# Designing a minibinder for a Palleronia DUF6314 protein

The starting design was a 72-residue minibinder that laid a strand and a helix against its target, a DUF6314 domain-containing protein from Palleronia.

Target sequence: MTPQLEDFEGAWRLTRIVADRRDTPDANFTGSARFTPDGPVLRYVETGRLEMGETVLEAEQSHLWRMDGNRFRVCFADGRPFHSFDASVLQPEARHDCAPDLYLVRYDFTAWPAWTAEWTVTGPRKDYVATSRYSRPDR

Starting binder: VKLSEVFDNIFRLTHVASGNRFEIRRRKADGEAVIFQVIDGELVFVGPDVDPDERAILERAIDLLYFPEPEQ

Here is the predicted structure of the unmutated complex.
Amino acid sequence: MTPQLEDFEGAWRLTRIVADRRDTPDANFTGSARFTPDGPVLRYVETGRLEMGETVLEAEQSHLWRMDGNRFRVCFADGRPFHSFDASVLQPEARHDCAPDLYLVRYDFTAWPAWTAEWTVTGPRKDYVATSRYSRPDR
Amino acid sequence: VKLSEVFDNIFRLTHVASGNRFEIRRRKADGEAVIFQVIDGELVFVGPDVDPDERAILERAIDLLYFPEPEQ
Repeated sequence: MTPQLEDFEGAWRLTRIVADRRDTPDANFTGSARFTPDGPVLRYVETGRLEMGETVLEAEQSHLWRMDGNRFRVCFADGRPFHSFDASVLQPEARHDCAPDLYLVRYDFTAWPAWTAEWTVTGPRKDYVATSRYSRPDR
Repeated sequence: VKLSEVFDNIFRLTHVASGNRFEIRRRKADGEAVIFQVIDGELVFVGPDVDPDERAILERAIDLLYFPEPEQ
């Protein structure tokens, strides 16, 4: 029983832990995400605080999510492609190849409505894993 | 020339201790991430010889928010 696009609608509590393997302190992001309908797409917006040692940044970014046949398609806010994954599996994977960097994501929907996205990022100056955990705020 | 014709979007950062506000944009021509500071509602390019401590903070945040360039 896999989530459909409309099942993402609304507010989510979001935490993200970034484990950086390049001898730098881990980073933590705490905030919220929201998917808002805009015609056939959902607008994804996340906001929160990124903590890197003593430094705190407030951060905001957005993406677009849509169905494209049997796949979820995620785009940057301007509509350029980001990644896509199989909407019929509970633990889909996707790849975003931005040479010289490689971005791999593993989603996990097995505990829906709680879900995770794990990004593994490797490149000449990047070597980290960012694990995002989503849950409904009304729990 | 409008910024949207040269730069794609985007995420926003606020350095909490200083209150300085930034926008990270992607240049369409080459996919480079470019840092702008928001000063009085206007975007001002942040060059490489700005405060090195704040620059390092911003570059680290860009790396960690997985703001990847699209595949060419």

Every structure here was modeled, so each effect on binding is a prediction rather than a measurement.

The binder's Arg12, Thr14 and Val16 formed backbone hydrogen bonds with a target strand running from Val56 to Glu60. On the binder's helix, Ile57, Leu64 and Leu65 covered a hydrophobic patch that included the target's Leu50, Met52 and Leu57. The tail beyond the helix reached the target's Phe76, Cys98 and Tyr103.

Each candidate was made from, and compared with, the best design so far, called the baseline. All substitutions were in the binder.

## 1. Lys28Asp and Glu69Lys

With Lys28Asp and Glu69Lys, predicted affinity fell. Loop position 28 had no lasting target contact in either form. In the tail, Glu69 had grazed the target's His96 and Cys98, whereas Lys69 lay against target Phe76 and Arg80 and formed a salt bridge with Asp78. Repulsion from that arginine may have outweighed the bridge, although the binder also shifted and its strand pairing changed.

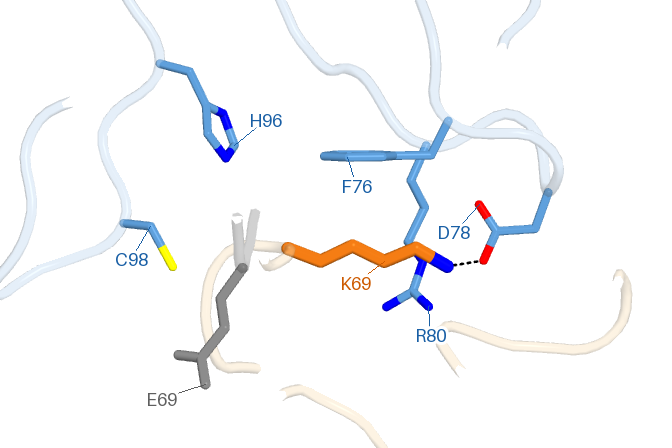
Glu69Lys, with the old side chain gray, the new one orange, and target residues including Phe76, Asp78 and Arg80 blue. Each close-up shows one of several predicted models, with close polar atoms joined by dashes; the text counts only contacts that most of the models share.

## 2. Thr14Asn and Glu71Tyr

Thr14Asn and Glu71Tyr left predicted affinity about level. Strand position 14 kept its hydrogen bond to target Glu58, a backbone interaction that needs no particular side chain. Tail position 71 merely went from brushing target Asp97 to brushing Ala99.

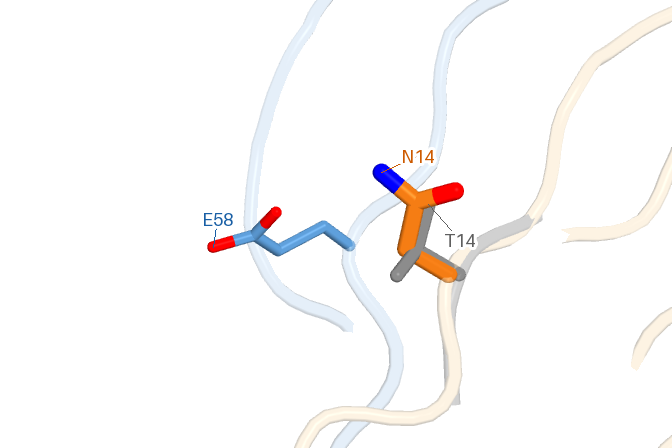
Thr14Asn beside the target's Glu58.

## 3. Arg12Glu and Arg60Lys

Combining Arg12Glu with Arg60Lys lowered predicted affinity. Position 12 kept its backbone bond to target Glu60, but their salt bridge became a pairing of negative charges. On the helix, Lys60 still touched target Met52 but lacked arginine's polar links to Asp20, Thr24 and Pro25. Either loss could have been responsible.

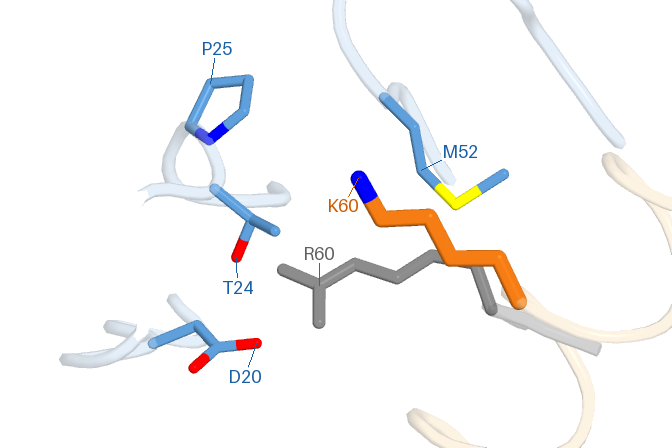
Arg60Lys with the target's Asp20, Thr24, Pro25 and Met52.

## 4. Thr14Val and Leu64Lys

After Thr14Val and Leu64Lys, predicted affinity hardly moved. Val14 preserved the backbone bond to target Glu58. Helix residue Leu64 had rested on target Met52 and Tyr128; lysine kept the former, reached Val18 and Ala27, and formed salt bridges with Asp20 and Asp23. The binder's Arg60 meanwhile switched from target Asp20 to Asp23, so the new charge may largely have redistributed existing attractions.

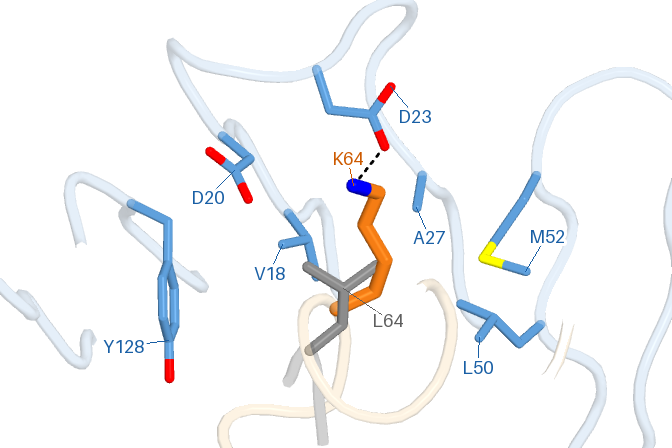
Leu64Lys among the target's Val18, Asp20, Asp23, Ala27 and Met52.

## 5. Tyr66Gly and Pro68His

The tail substitutions Tyr66Gly and Pro68His made little difference to predicted affinity. Tyr66 had only skimmed target Tyr103, so there was probably little to lose. Position 68 exchanged packing against target Cys98 and Tyr103 for contact with Phe76, apparently an even trade.

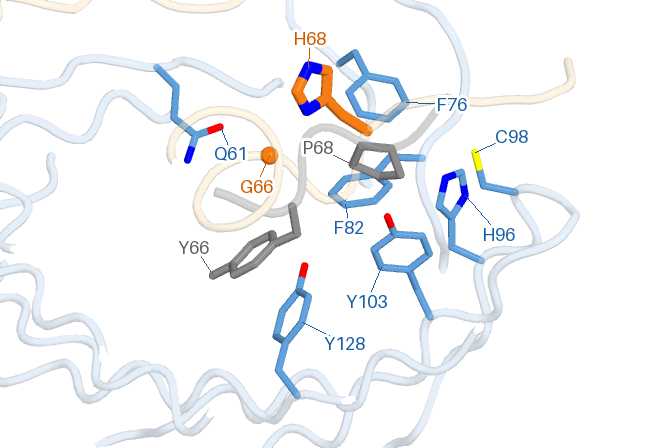
Pro68His and Tyr66Gly near the target's Phe76, Phe82, Cys98 and Tyr103.

## 6. Pro68Ala and Glu71Asn

With Pro68Ala and Glu71Asn, predicted affinity held roughly steady. Ala68 gave up proline's packing against target Cys98 and Tyr103, and Asn71 found no stable partner. Together with the previous candidate, this suggested that Pro68 was dispensable in this pose.

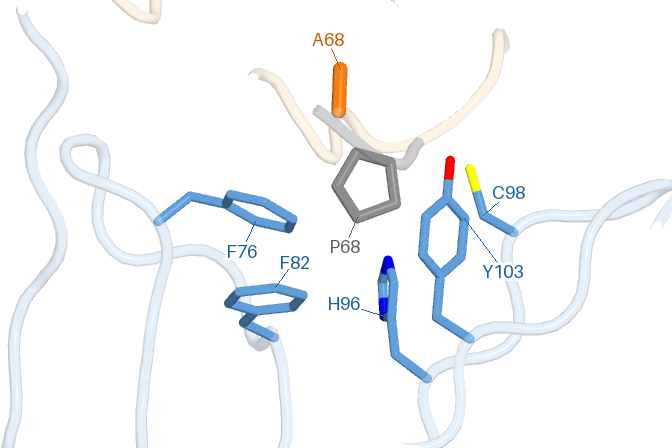
Pro68Ala near the target's Phe76, Cys98 and Tyr103.

## 7. Val16Tyr and Arg26Ile

Val16Tyr and Arg26Ile brought a fall in predicted affinity. Loop residue Tyr16 kept the backbone bond to target Val56 and reached Arg49, but let go of Leu57. On the binder's second strand, uncharged Ile26 could not replace arginine's salt bridge to target Asp78. Both changes may have contributed.

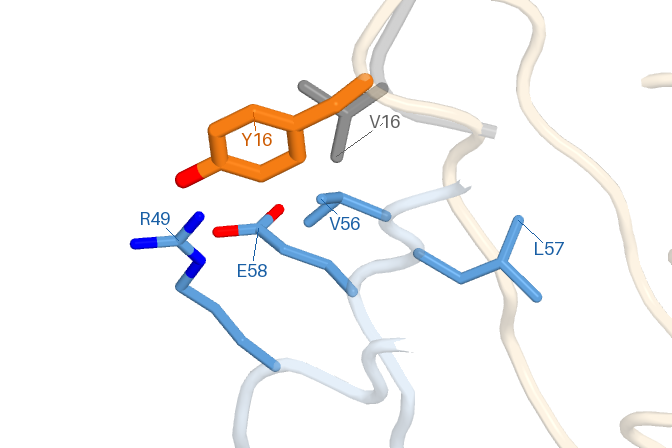
Val16Tyr with the target's Arg49, Val56, Leu57 and Glu58.

## 8. Ile10Pro and Val50Tyr

When Ile10Pro was paired with Val50Tyr, predicted affinity rose, and this candidate replaced the starting design as the baseline. Neither new loop residue touched the target consistently, so direct contacts did not explain the gain. Proline may have stiffened the approach to the first strand, where the binder's Phe11 now met target Ala59.

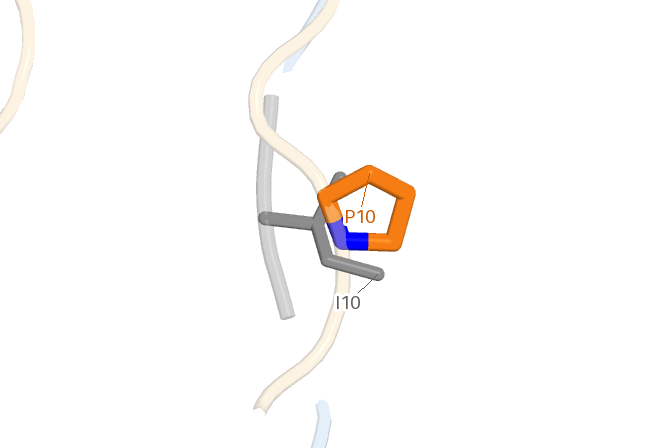
Ile10Pro, with no target residue near enough to be shown.

## 9. Ala61Tyr and Pro70Ile

Ala61Tyr and Pro70Ile raised predicted affinity, and both entered the baseline. On the helix, Ala61 had scarcely reached the hydrophobic patch, while the larger tyrosine lay against target Leu50, Leu57 and Ala59. Ile70 lost proline's contacts with target Phe76 and His96, but the binder's Tyr66 settled onto target Phe82 and Tyr103. Fuller helix packing, a rearranged tail or both could account for the rise.

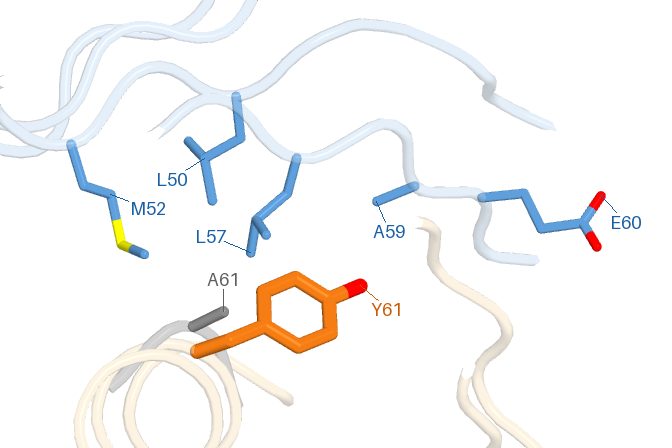
Ala61Tyr with the target's Leu50, Met52, Leu57 and Ala59.

## 10. Asp63Asn and Phe67Pro

For Asp63Asn with Phe67Pro, predicted affinity dropped. Helix position 63 kept its backbone hydrogen bond to target Tyr128 and added one to Lys126. Tail position 67 kept its bond to target His96 and gained packing against Cys98 and Tyr103. These contacts offered no explanation, though the lost charge or proline's restricted backbone might have mattered.

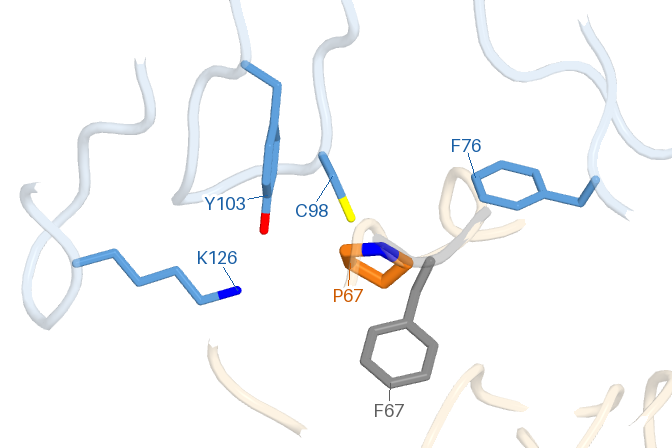
Phe67Pro near the target's Phe76, Cys98, Tyr103 and Lys126.

## 11. Tyr61Val and Asp63Ala

Tyr61Val and Asp63Ala sent predicted affinity sharply down. Val61 touched target Met52 in place of the broader surface that tyrosine had covered, and Ala63 lost the backbone bond to target Tyr128. Valine, which branches close to the backbone, also tends to suit helices poorly and may have added to the cost.

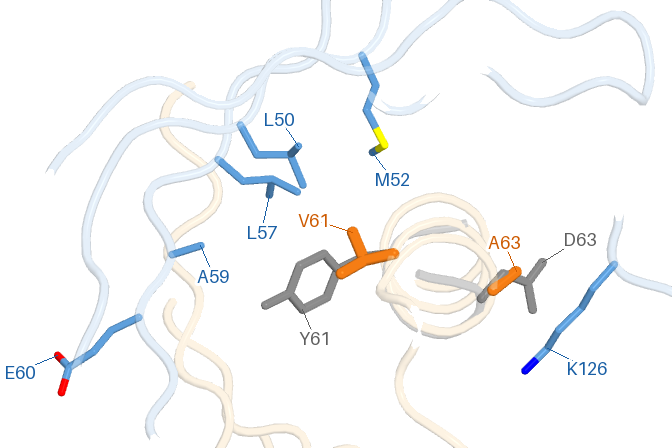
Tyr61Val and Asp63Ala with the target's Leu50, Met52, Leu57 and Lys126.

## 12. Phe67Glu and Glu69Tyr

With Phe67Glu and Glu69Tyr in the tail, predicted affinity declined. The backbone bond at position 67 moved from target His96 to Tyr103, and Tyr69 only brushed target Cys98. The binder's Leu13 and Val16 also lost contact with target Leu57, suggesting that the disturbance spread beyond the tail.

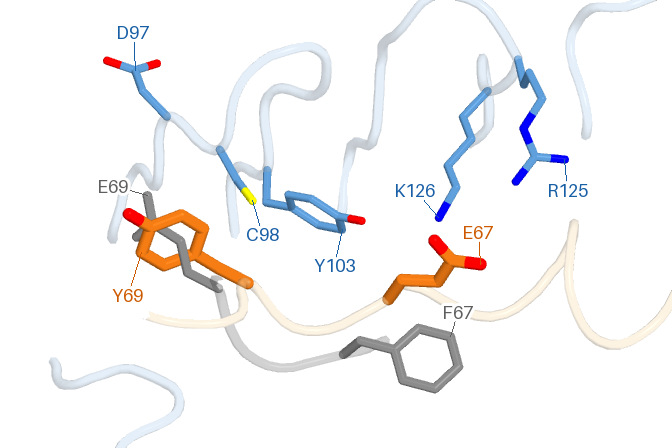
Phe67Glu and Glu69Tyr near the target's Cys98 and Tyr103, with the old binder overlaid on the new pose.

## 13. Phe11Leu and Asp63Ala

Phe11Leu together with Asp63Ala produced a steep fall in predicted affinity. On the strand, Leu11 touched target Gln61 just as phenylalanine had. Ala63 again lost the backbone bond to target Tyr128, and the binder's Leu64 stopped packing against that ring. Both candidates carrying Asp63Ala had fared very poorly, which cast suspicion on it, though it was never tested alone.

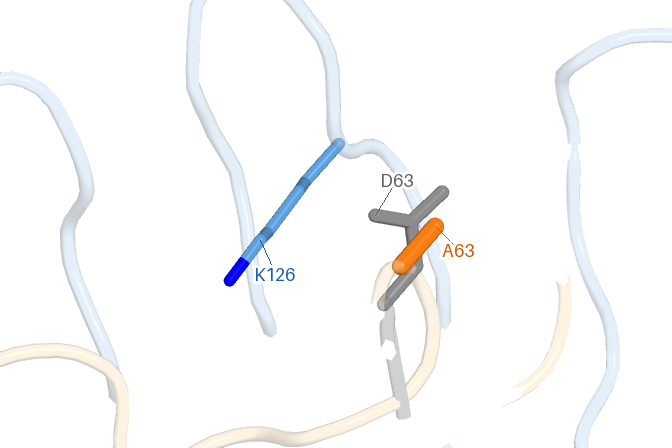
Asp63Ala beside the target's Lys126.

## 14. Asp63Leu and Glu69Arg

After Asp63Leu and Glu69Arg, predicted affinity fell. Leu63 leaned on target Arg125 and gave up the bond to Tyr128, while Arg69 made only glancing contact with target Cys98. Removing a negative charge near the target's Arg125 and Lys126 was a plausible penalty.

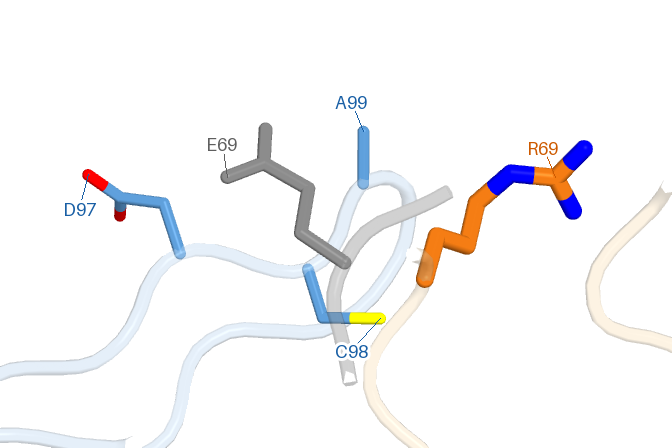
Glu69Arg near the target's Asp97, Cys98 and Ala99.

## 15. Ile57Asn and Tyr61Ile

The helix substitutions Ile57Asn and Tyr61Ile cut predicted affinity substantially. Polar Asn57 replaced packing against target Thr55 and Leu57 with a hydrogen bond to Thr55. Ile61 still reached the hydrophobic patch, but the binder shifted and its Tyr66 left the target's Phe82, Tyr103 and Trp119. The binder's Phe67 took over some of that packing, apparently without making up for the losses.

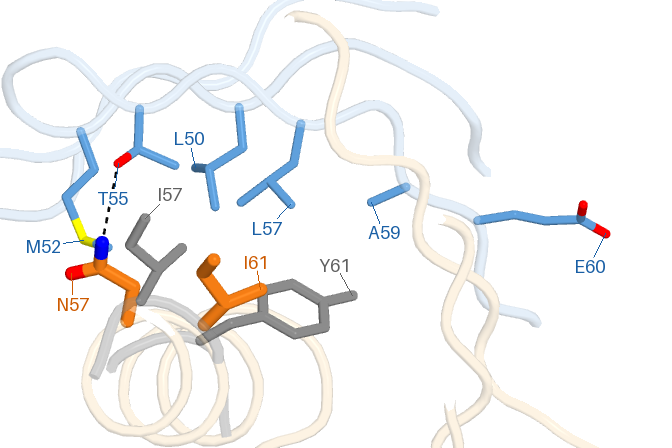
Tyr61Ile and Ile57Asn with the target's Leu50, Met52, Thr55 and Leu57.

## 16. Phe67Pro and Glu69Gln

With Phe67Pro and Glu69Gln, predicted affinity fell a long way. Pro67 rested on target Phe82 and Tyr103, which the binder's Tyr66 vacated, and the backbone bond to target His96 disappeared. Gln69 met target Phe76. Both candidates with Pro67 lost ground despite its added packing, perhaps because it constrained the tail unfavorably.

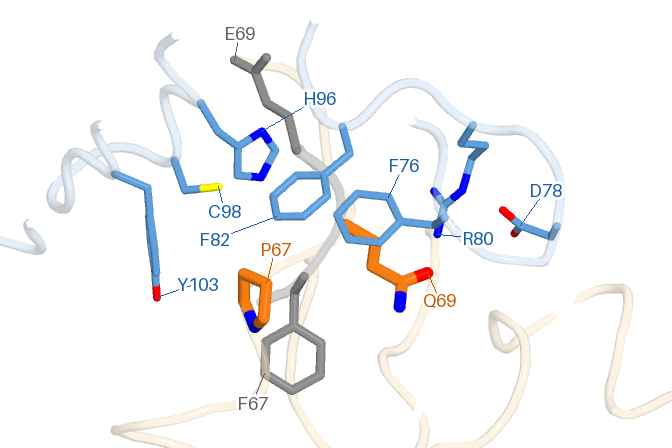
Phe67Pro and Glu69Gln near the target's Phe76, Phe82, His96 and Tyr103.

## 17. Tyr61Ala and Leu64Tyr

Tyr61Ala and Leu64Tyr lifted predicted affinity, making this candidate the baseline. Returning to alanine surrendered most of the packing at position 61. Tyr64, however, kept leucine's contact with target Tyr128, spread across Val18, Ala27 and Met52, and hydrogen-bonded to Asp20. A ring tipped with a hydroxyl suits such a hydrophobic surface with an acidic rim. The binder also shifted, bringing its Phe7 and Asn9 against the target loop spanning Phe76 to Arg80, so the gain could not be assigned to Tyr64 alone.

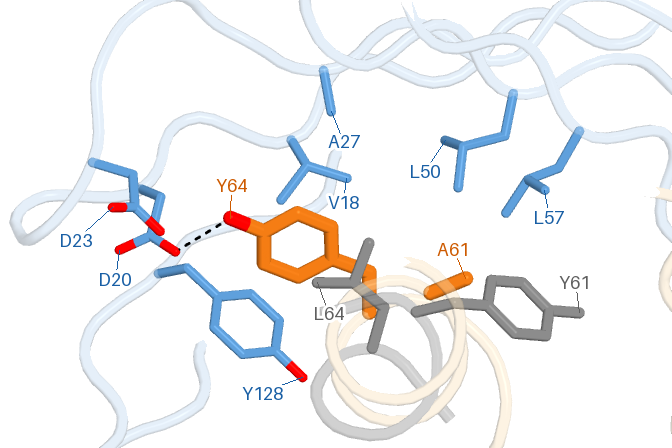
Leu64Tyr and Tyr61Ala among the target's Val18, Asp20, Ala27, Leu57 and Tyr128.

## 18. Glu69Val and Ile70Pro

Glu69Val and Ile70Pro reduced predicted affinity. In the baseline's new pose, Glu69 formed a salt bridge with target Arg80; valine could touch that residue but offered no opposite charge. Pro70 kept contact with target His96 while trading Phe82 for Cys98. Either the missing bridge or the altered packing could explain the fall.

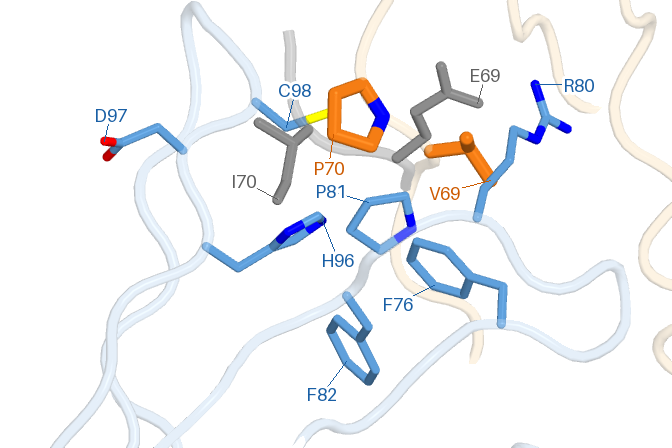
Ile70Pro and Glu69Val with the target's Phe76, Arg80, Phe82, His96 and Cys98.

## The best design and what the target favors

Candidate 17 was the best overall, with predicted affinity far above that of the starting design. It carried Ile10Pro, Val50Tyr, Leu64Tyr and Pro70Ile, with position 61 back at alanine.

Final binder: VKLSEVFDNPFRLTHVASGNRFEIRRRKADGEAVIFQVIDGELVFVGPDYDPDERAILERAIDYLYFPEIEQ

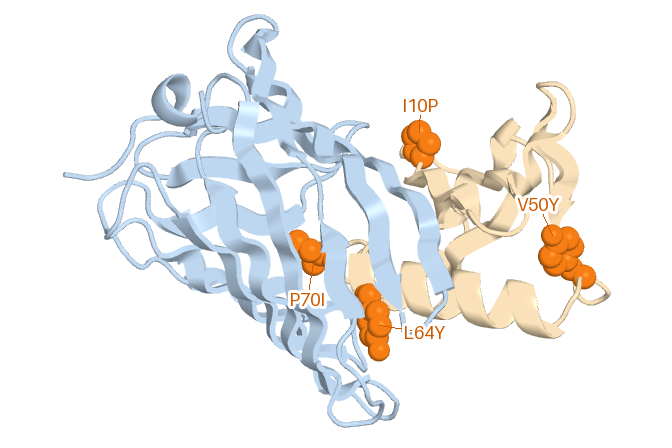
The final complex, with the target pale blue, the binder pale orange and side chains that differ from the start as orange spheres.

Because substitutions came in pairs, preferences at single positions remain inferences. The predictions favored a binder strand paired with target Val56 to Glu60, with a positive side chain at binder position 12 facing target Glu60. Binder position 14 bonded through its backbone and tolerated threonine, asparagine or valine.

On the binder's helix, they favored hydrophobic residues at 57 and 65, aspartate at 63 near target Lys126, and a tyrosine reaching the hydrophobic patch, best placed at 64 with a small alanine at 61. In the tail, they favored aromatic Phe67 against target Phe82, Tyr103 and Trp119, acidic Glu69 beside target Arg80, and hydrophobic Ile70 against target Phe82 and His96.

The same predictions argued against an acid at binder position 12, a polar residue at 57, valine or isoleucine at 61, and proline at 67. They also favored keeping the binder's acidic Asp63 and Glu69, since predicted affinity fell in every candidate that replaced either one.